Interviewer: The target is the CRISPR-associated endoribonuclease Cas2 from the TACK group, and the binder is a nanobody, both numbered sequentially.

Target sequence: MQYILVYDVSEDDVRNKLRRLLEDYGAKRIQYSAFTAELEEPQLMEIMQKAERLLRGVNGSLIAIPVCSKDESKRISIGRRMEETTVF

Starting nanobody: EVQLQASGGGLVQAGGSLRLSCAASGRTSRISAFAWFRQAPGKEREFVTAIKAFSGSTSYTDSVKGRFTISRDNAKNTVYLEMNSLKPEDTAVYYCATQGLFVGNDPSRPSLYAYWGQGTQVTVSS

In silico complex, binder last:
């Protein structure tokens, strides 16, 4: 499944470690602190767990937004009435 | 698409104890944290406690430290709030909430929680 991964981290060293973590899982940068990745749920949860450890004691966060091809297809077909987008 | 059911509230005498439960169902594999918030009449919803799903680390607001304990039963996707030495100022509706695909240090902001239970009333008489 496709994910958008967005982080906001104040400390440069921690931000660089988080970027490298995402890149190690094959994530591609789309903005300064935003990445896209094709991930299975176990890989995503590994990222989230590792990120939580990196963020311990620092000001920062990471969010993952799922974007599946089914929802994109429905959005194209259904965008006239209702959005079926990522659920938080 | 996480559903939360909070229960266990009631009327209790000051100094007494209650145990709240919050059962999660649906897409529970993505839960990164559980939290309890409370709201007294005429006041804003306030953070009470949280437990991180990955590490088990807990956080408490100062007014409940040493009196309240959050715990989790991973097999049942349920969190509990053990409330001891209850005071009249603990009177509120208690809400459970979950963080989804989000990790960060500050558990106290309601906007960080995607899913909310209906709440359970706790009333502490003097």
């Amino acid at each position: 499944m496709q994910y958008i991964l967005v982080y906001d981290v104040s400390e440069d060293d921690v931000r660089n470690k988080l970027r490298r973590l995402l890149e190690d899982y094959g994530a591609k940068r789309i903005q300064y602190s935003a990445f896209t990745a094709e991930l299975e749920e176990p890989q995503l949860m590994e990222i989230m767990q590792k990120a939580e450890r990196l963020l311990r004691g620092v000001n920062g966060s990471l969010i993952a937004i799922p974007v599946c091809s089914k929802d994109e297809s429905k959005r194209i077909s259904i965008g006239r009435r209702m959005e079926e987008t990522t659920v938080f | 698409e996480v559903q939360l059911q909070a229960s266990g509230g009631g009327l209790v005498q000051a100094g007494g104890s209650l145990r709240l439960s919050c059962a999660a169902s649906g897409r529970t594999s993505r839960i990164s944290a559980f939290a309890w918030f409370r709201q007294a009449p005429g006041k804003e919803r306030e953070f009470v406690t949280a437990i991180k799903a990955f590490s088990g680390s807990t956080s408490y607001t100062d007014s409940v430290k040493g009196r309240f304990t959050i715990s989790r039963d991973n097999a049942k996707n349920t969190v509990y709030l053990e409330m001891n030495s209850l005071k009249p100022e603990d009177t509120a509706v208690y809400y459970c909430a979950t963080q989804g695909l989000f990790v960060g240090n500050d558990p106290s902001r309601p906007s960080l929680y995607a899913y909310w239970g209906q709440g359970t009333q706790v009333t502490v008489s003097s």

How does it sit?

Designer: Every pose and outcome here is a computed prediction, not a laboratory measurement. CDR3 lies along a target strand, where its Leu101 and Val103 form backbone hydrogen bonds with target Ala64 and Leu62. CDR2's Phe54 rests on the neighbouring helix. In CDR1, Ser29 hydrogen-bonds to target Glu41, while Arg30 forms a salt bridge with that glutamate and a hydrogen bond with target Tyr3. This design is our reference until something beats it.

Interviewer: The first trial is Phe102 to Leu, where the binder's ring packs against target Ser61 and Ile63. Is that deleterious to binding?

Designer: No, it is predicted to be neutral. Leucine keeps only the Ile63 contact, so an aromatic ring seems unnecessary. The reference stays.

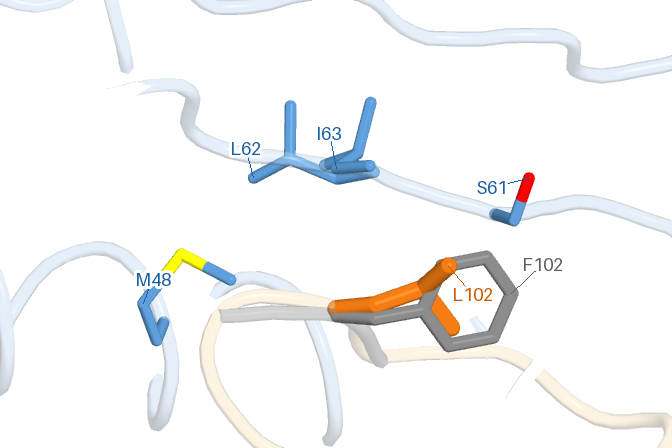
Phe102 to Leu near target Ser61 and Ile63, with the old side chain gray, the new orange and the target blue. The close-ups each come from a single predicted structure, whose polar contacts are dashed; the text counts only contacts that most of the models share.

Interviewer: Binder Phe34, in CDR1, has no steady target contact. Does Phe34 to Met favour or disfavour binding?

Designer: Neither, in the model. Methionine also stays off the target, and losing binder Lys52's contact with target Glu52 has no evident cost. We keep phenylalanine.

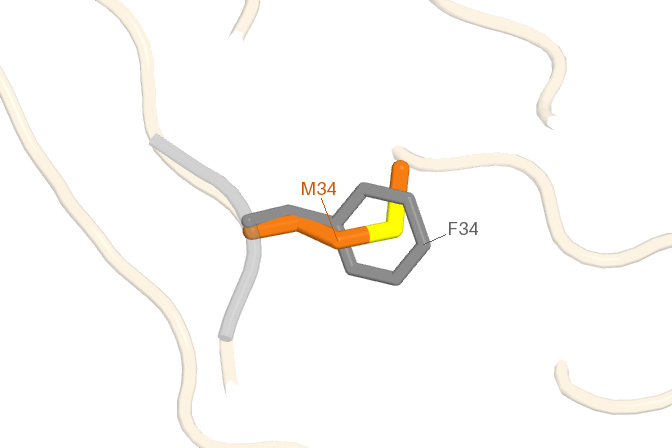
Phe34 to Met, with no target residue close enough to draw.

Interviewer: Binder Leu101 packs against target Leu44, Ala64 and Pro66. Does Leu101 to Val bind more tightly than the reference?

Designer: No; predicted binding is far weaker, with no reliable pose. Valine is also hydrophobic, but probably too short to fill that space.

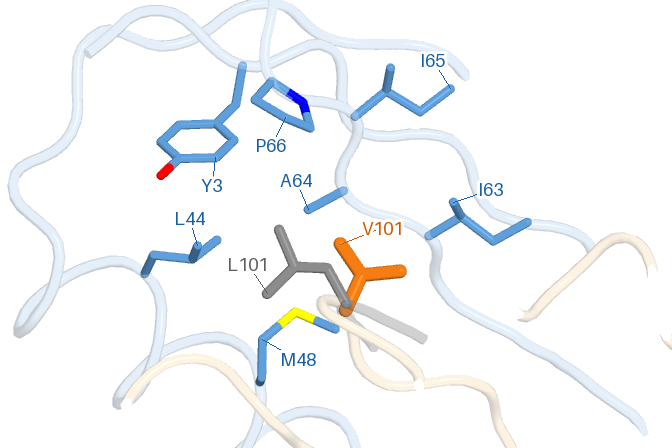
Leu101 to Val among target Leu44, Ala64 and Pro66.

Interviewer: CDR3's Asn105 hydrogen-bonds to the backbone of target Leu55 and Val58. Would I regret ordering Asn105 to His?

Designer: Not really; expected binding is about the same. Histidine lies against target Gly57 and Val58 and makes a backbone hydrogen bond with Gly60, apparently an even trade. The reference stands.

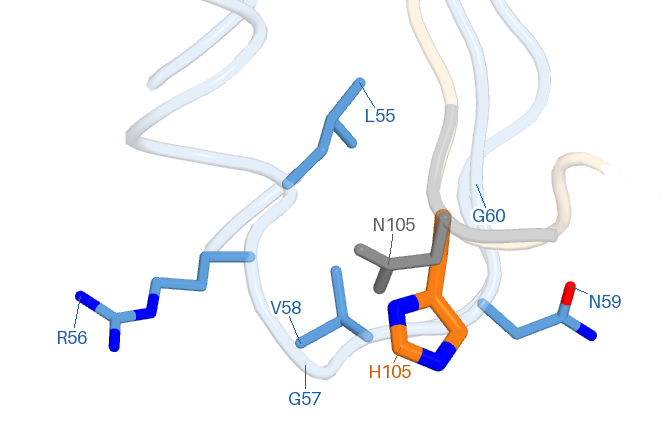
Asn105 to His beside target Gly57, Val58 and Gly60.

Interviewer: I'm considering Phe102 to Leu, Asn105 to Ala and Pro107 to Leu together. The first two have the contacts we discussed, and binder Pro107 has no steady ones. Better or worse?

Designer: Better; predicted binding improves, and all three enter the reference. Leu102 meets target Ile63, Ala105 grazes target Gly60 and Ser61, and Leu107 makes no steady contact. Binder Lys52 and Leu101 lose their packing with target Glu52 and Pro66, respectively. The contacts don't explain the gain, and no single replacement can take credit.

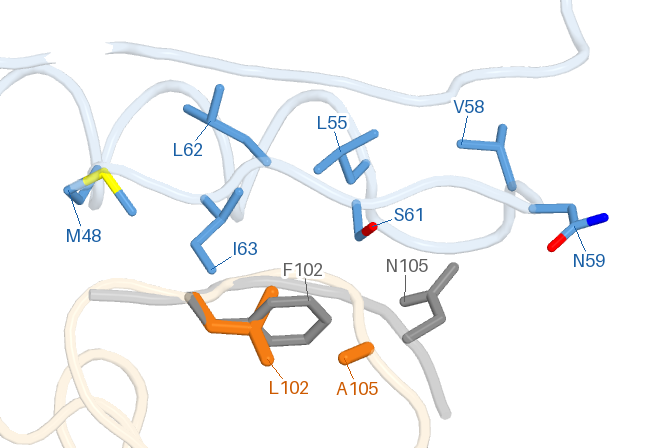
Phe102 to Leu and Asn105 to Ala near target Leu55, Ser61 and Ile63.

Interviewer: Binder Phe54 covers target Met45, Met48, Gln49 and Glu52. Is Phe54 to Lys deleterious?

Designer: Yes, severely so in the prediction, which finds no convincing pose. Lysine might pair with the glutamate, but probably cannot replace a broad ring over the methionines.

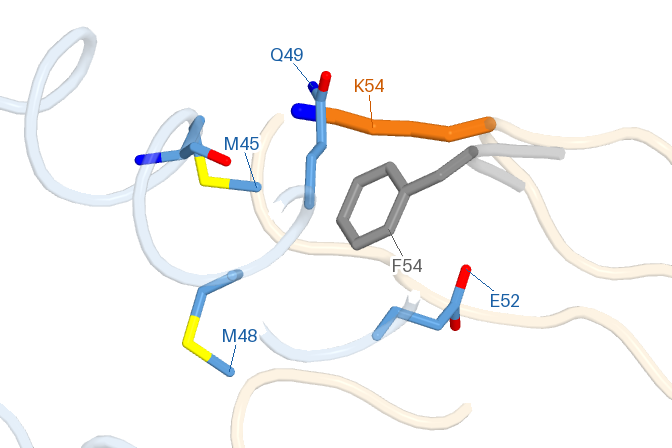
Phe54 to Lys, overlaid on the reference pose, by target Met45, Met48, Gln49 and Glu52.

Interviewer: Next come Ser29 to Phe, Arg30 to Ser and Val103 to Leu. The first two engage target Glu41, and Val103 packs against target Met48, Ala51 and Glu52. Does this favour or disfavour binding?

Designer: It is predicted to disfavour binding, so the reference holds. Phe29 lies against target Glu41, Leu44 and Met45, Leu103 adds packing with target Leu55 and Leu62, and binder Ser55 gains a backbone hydrogen bond to target Glu52. But CDR1's polar bonds to target Glu41 and Tyr3 disappear. That loss may outweigh the additions, though the effects aren't separated.

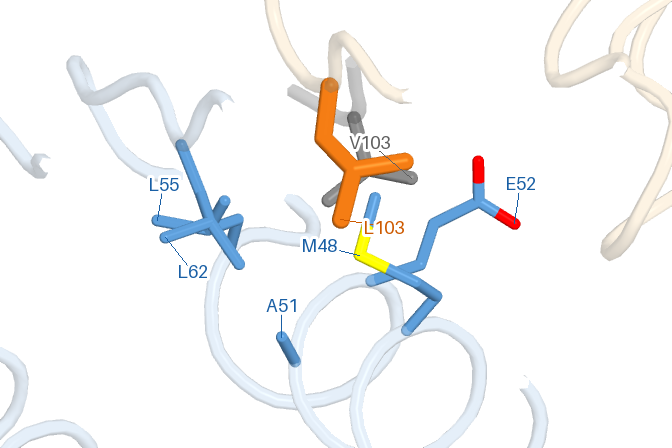
Val103 to Leu among target Met48, Ala51, Glu52, Leu55 and Leu62.

Interviewer: Take Arg30 to Thr, Ser55 to Gln and Leu101 to Ala. Arg30 binds target Tyr3 and Glu41, CDR2's Ser55 brushes target Glu52, and Leu101 contacts target Leu44 and Ala64. Is binding tighter?

Designer: No; it is computed to be much weaker, and the pose is uncertain. Removing the salt bridge and shrinking the leucine could each contribute.

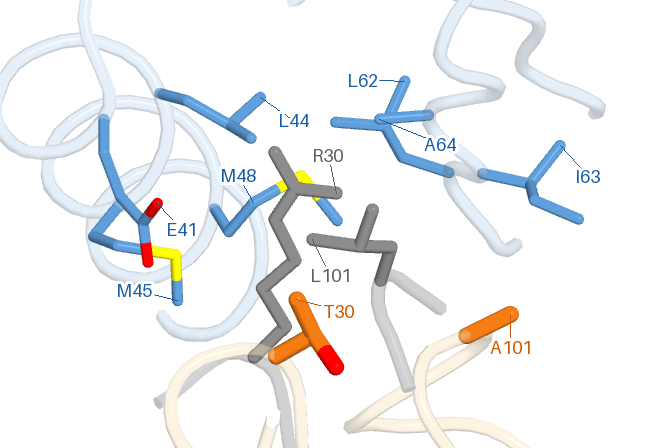
Leu101 to Ala and Arg30 to Thr, overlaid on the reference pose, near target Glu41, Leu44 and Ala64.

Interviewer: Would I regret Leu101 to Arg, Val103 to Ala and Gly104 to Asp? The first two pair with the target strand, and Gly104 skims target Leu55, Gly60 and Ser61.

Designer: Probably; predicted binding gets far worse, without a dependable pose. Adding charges and trimming valine plausibly spoil the hydrophobic fit, though I can't apportion blame.

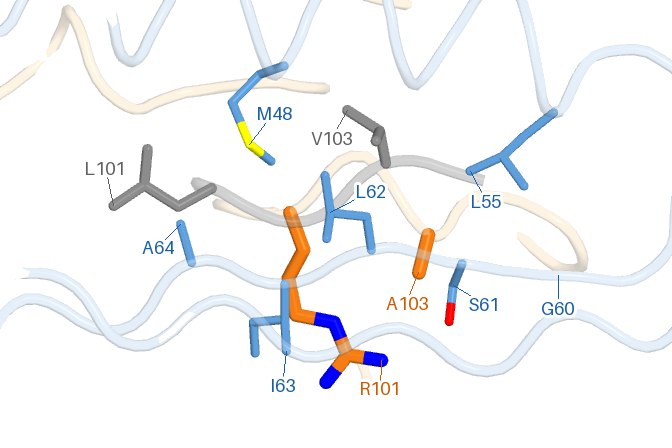
Val103 to Ala and Leu101 to Arg, overlaid on the reference pose, near target Met48, Leu62 and Ala64.

Interviewer: Consider Arg27 to Lys, Ser29 to Glu and Leu101 to Val. CDR1's Arg27 has no steady contact, Ser29 bonds to target Glu41, and Leu101 touches target Leu44 and Ala64. Better or worse?

Designer: Much worse in the model, with no trustworthy pose. Val101 was damaging alone and may suffice, while Glu29 could also repel target Glu41.

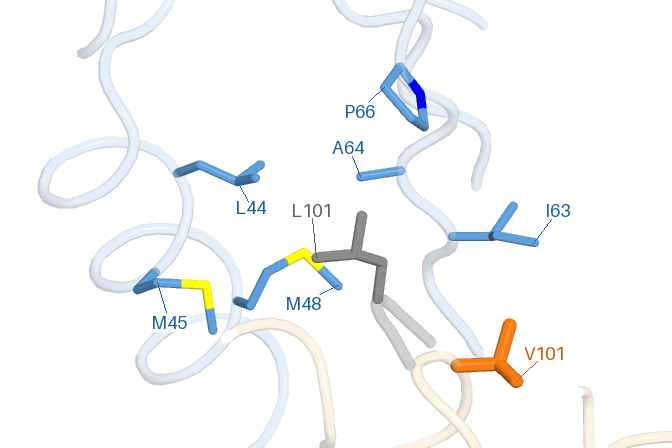
Leu101 to Val, overlaid on the reference pose, near target Leu44, Met48 and Ala64.

Interviewer: Binder residues 101 to 103 line the strand, touching target Ala64, Ile63 and Leu62 in turn. Are Leu101 to Ser, Leu102 to Gln and Val103 to Ile deleterious together?

Designer: Yes, strongly, by prediction; the binder can't be placed with confidence. Two leucines become polar, probably sacrificing hydrophobic packing. Isoleucine's own effect is unknown.

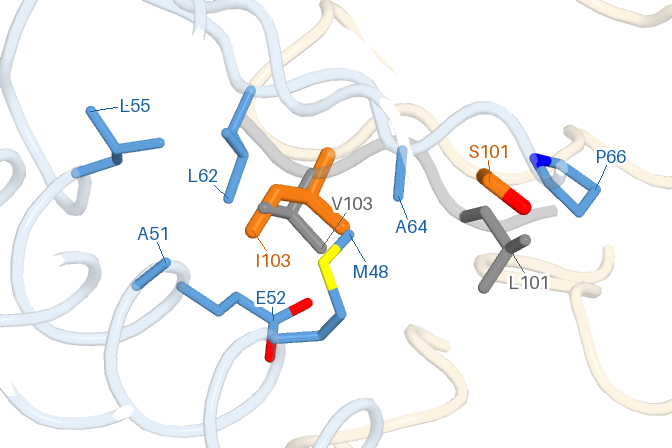
Val103 to Ile and Leu101 to Ser near target Met48, Leu62 and Ala64.

Interviewer: CDR3's Gly100 has no steady target contact. Does Gly100 to Val favour or disfavour binding?

Designer: It favours predicted binding and joins the reference. Valine makes no steady contact either, so contacts offer no explanation. Replacing flexible glycine with a beta-branched residue may hold the loop in an extended shape suited to strand pairing.

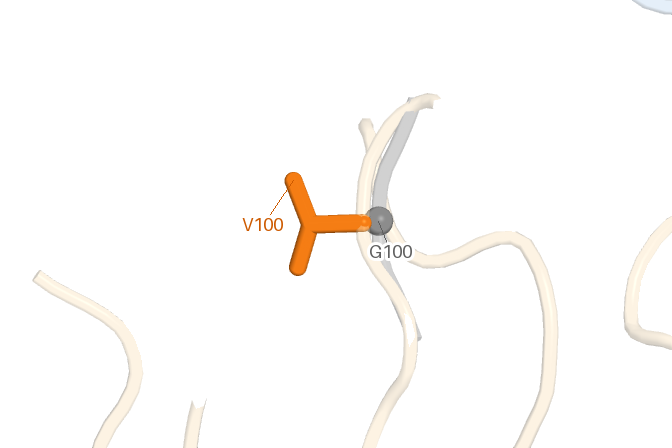
Gly100 to Val, with no target residue close enough to draw.

Interviewer: Now Phe54 to Ile, Leu102 to Tyr and Val103 to Tyr. Phe54 and Val103 share target Met48 and Glu52, and Leu102 meets target Ile63. Does this bind more tightly?

Designer: No; expected binding is far weaker, with no credible pose. Losing the ring at 54 or crowding the space at 103 could be responsible.

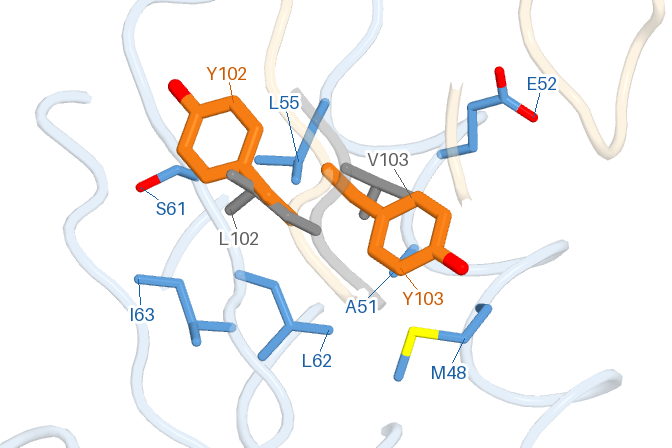
Val103 to Tyr and Leu102 to Tyr near target Met48, Ala51 and Ile63.

Interviewer: Would I regret Phe54 to Ser alone, where the binder's ring covers the target helix from Met45 to Glu52?

Designer: Probably; predicted binding falls sharply and the pose becomes unreliable. With both small serine and long lysine faring badly, the broad nonpolar face seems to be what matters.

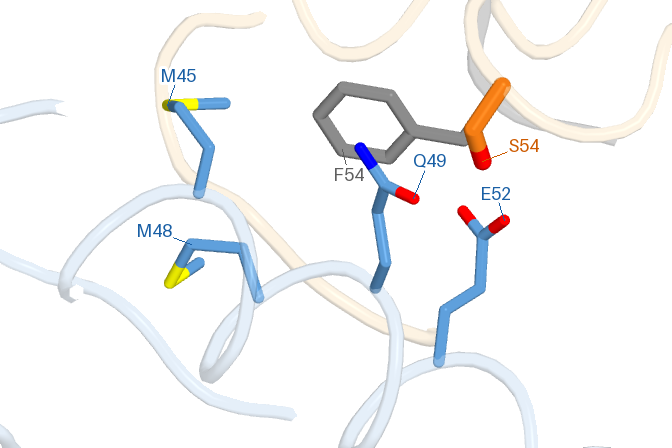
Phe54 to Ser, overlaid on the reference pose, by target Met45, Met48, Gln49 and Glu52.

Interviewer: How about Arg30 to Asp, Ser55 to Tyr and Leu101 to Val? The originals sit by target Glu41, Glu52 and Leu44, respectively. Better or worse?

Designer: Far worse, as modelled, and no clear pose emerges. Asp30 would swap attraction to target Glu41 for repulsion, but Val101 alone could account for the result.

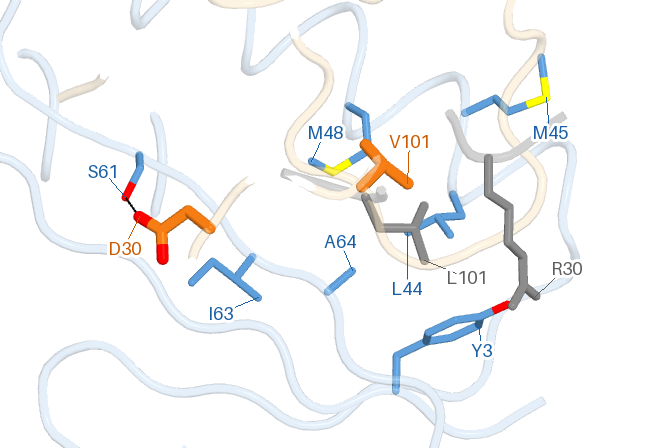
Leu101 to Val and Arg30 to Asp near target Tyr3, Leu44 and Ala64.

Interviewer: CDR2's Lys52 only just reaches target Glu52. Is Lys52 to Arg deleterious?

Designer: No, it is predicted to be neutral. Arginine packs against that glutamate, and binder Ser55 gains a backbone hydrogen bond to it. These contacts seem to add little, so the reference is unchanged.

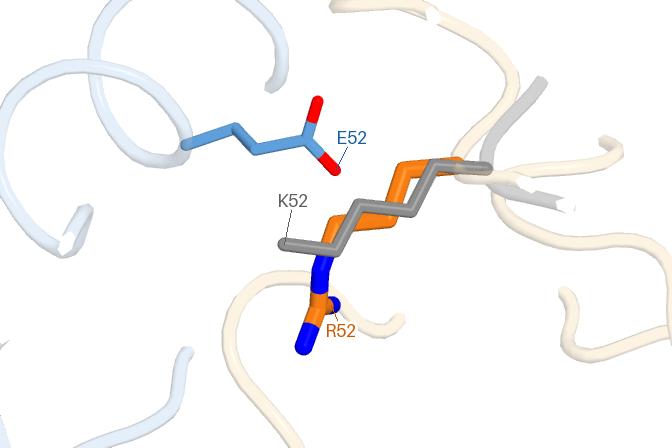
Lys52 to Arg beside target Glu52.

Interviewer: Take Ser29 to Asp, Ser55 to Arg and Ala105 to Ile. Ser29 bonds to target Glu41, while the others lightly touch target Glu52 and the Gly60–Ser61 stretch, respectively. Do they favour or disfavour binding?

Designer: They heavily disfavour predicted binding, leaving the pose unresolved. Asp29 may repel target Glu41, or the larger side chains may crowd the interface; this trial can't distinguish them.

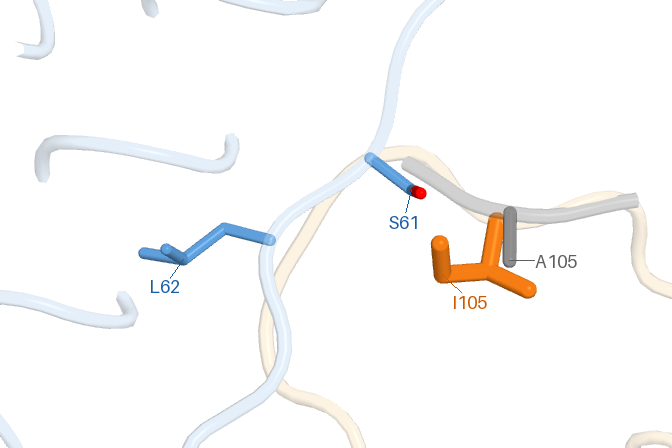
Ala105 to Ile, overlaid on the reference pose, near target Ser61 and Leu62.

Interviewer: Which design comes out best overall?

Designer: The one carrying Gly100 to Val, Phe102 to Leu, Asn105 to Ala and Pro107 to Leu. It is predicted to bind far better than the start, with a confident interface in which its Arg27 also forms a salt bridge with target Glu41.

Final nanobody: EVQLQASGGGLVQAGGSLRLSCAASGRTSRISAFAWFRQAPGKEREFVTAIKAFSGSTSYTDSVKGRFTISRDNAKNTVYLEMNSLKPEDTAVYYCATQVLLVGADLSRPSLYAYWGQGTQVTVSS

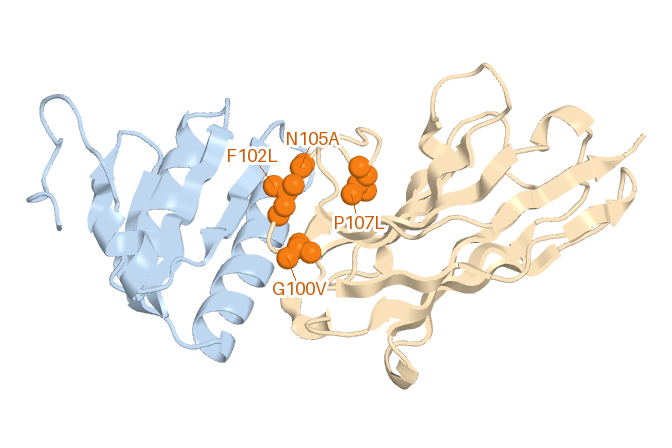
The final complex, with the target pale blue, the binder pale orange and the changed side chains as orange spheres.

Interviewer: So what does this target want from a binder?

Designer: The predictions favour a CDR3 paired with the target strand, with leucine at 101 against target Leu44 and Ala64, leucine or phenylalanine at 102 against target Ile63, and a medium aliphatic residue such as valine at 103 against target Met48 and Ala51. Valine beats glycine at 100, perhaps by supporting the loop. They also favour Phe54 over the target's methionines, with Ser29 and Arg30 facing target Glu41. They argue against shortening Leu101 or replacing Phe54 with a polar residue and, less firmly because the evidence comes from combined replacements, against putting acidic residues near target Glu41.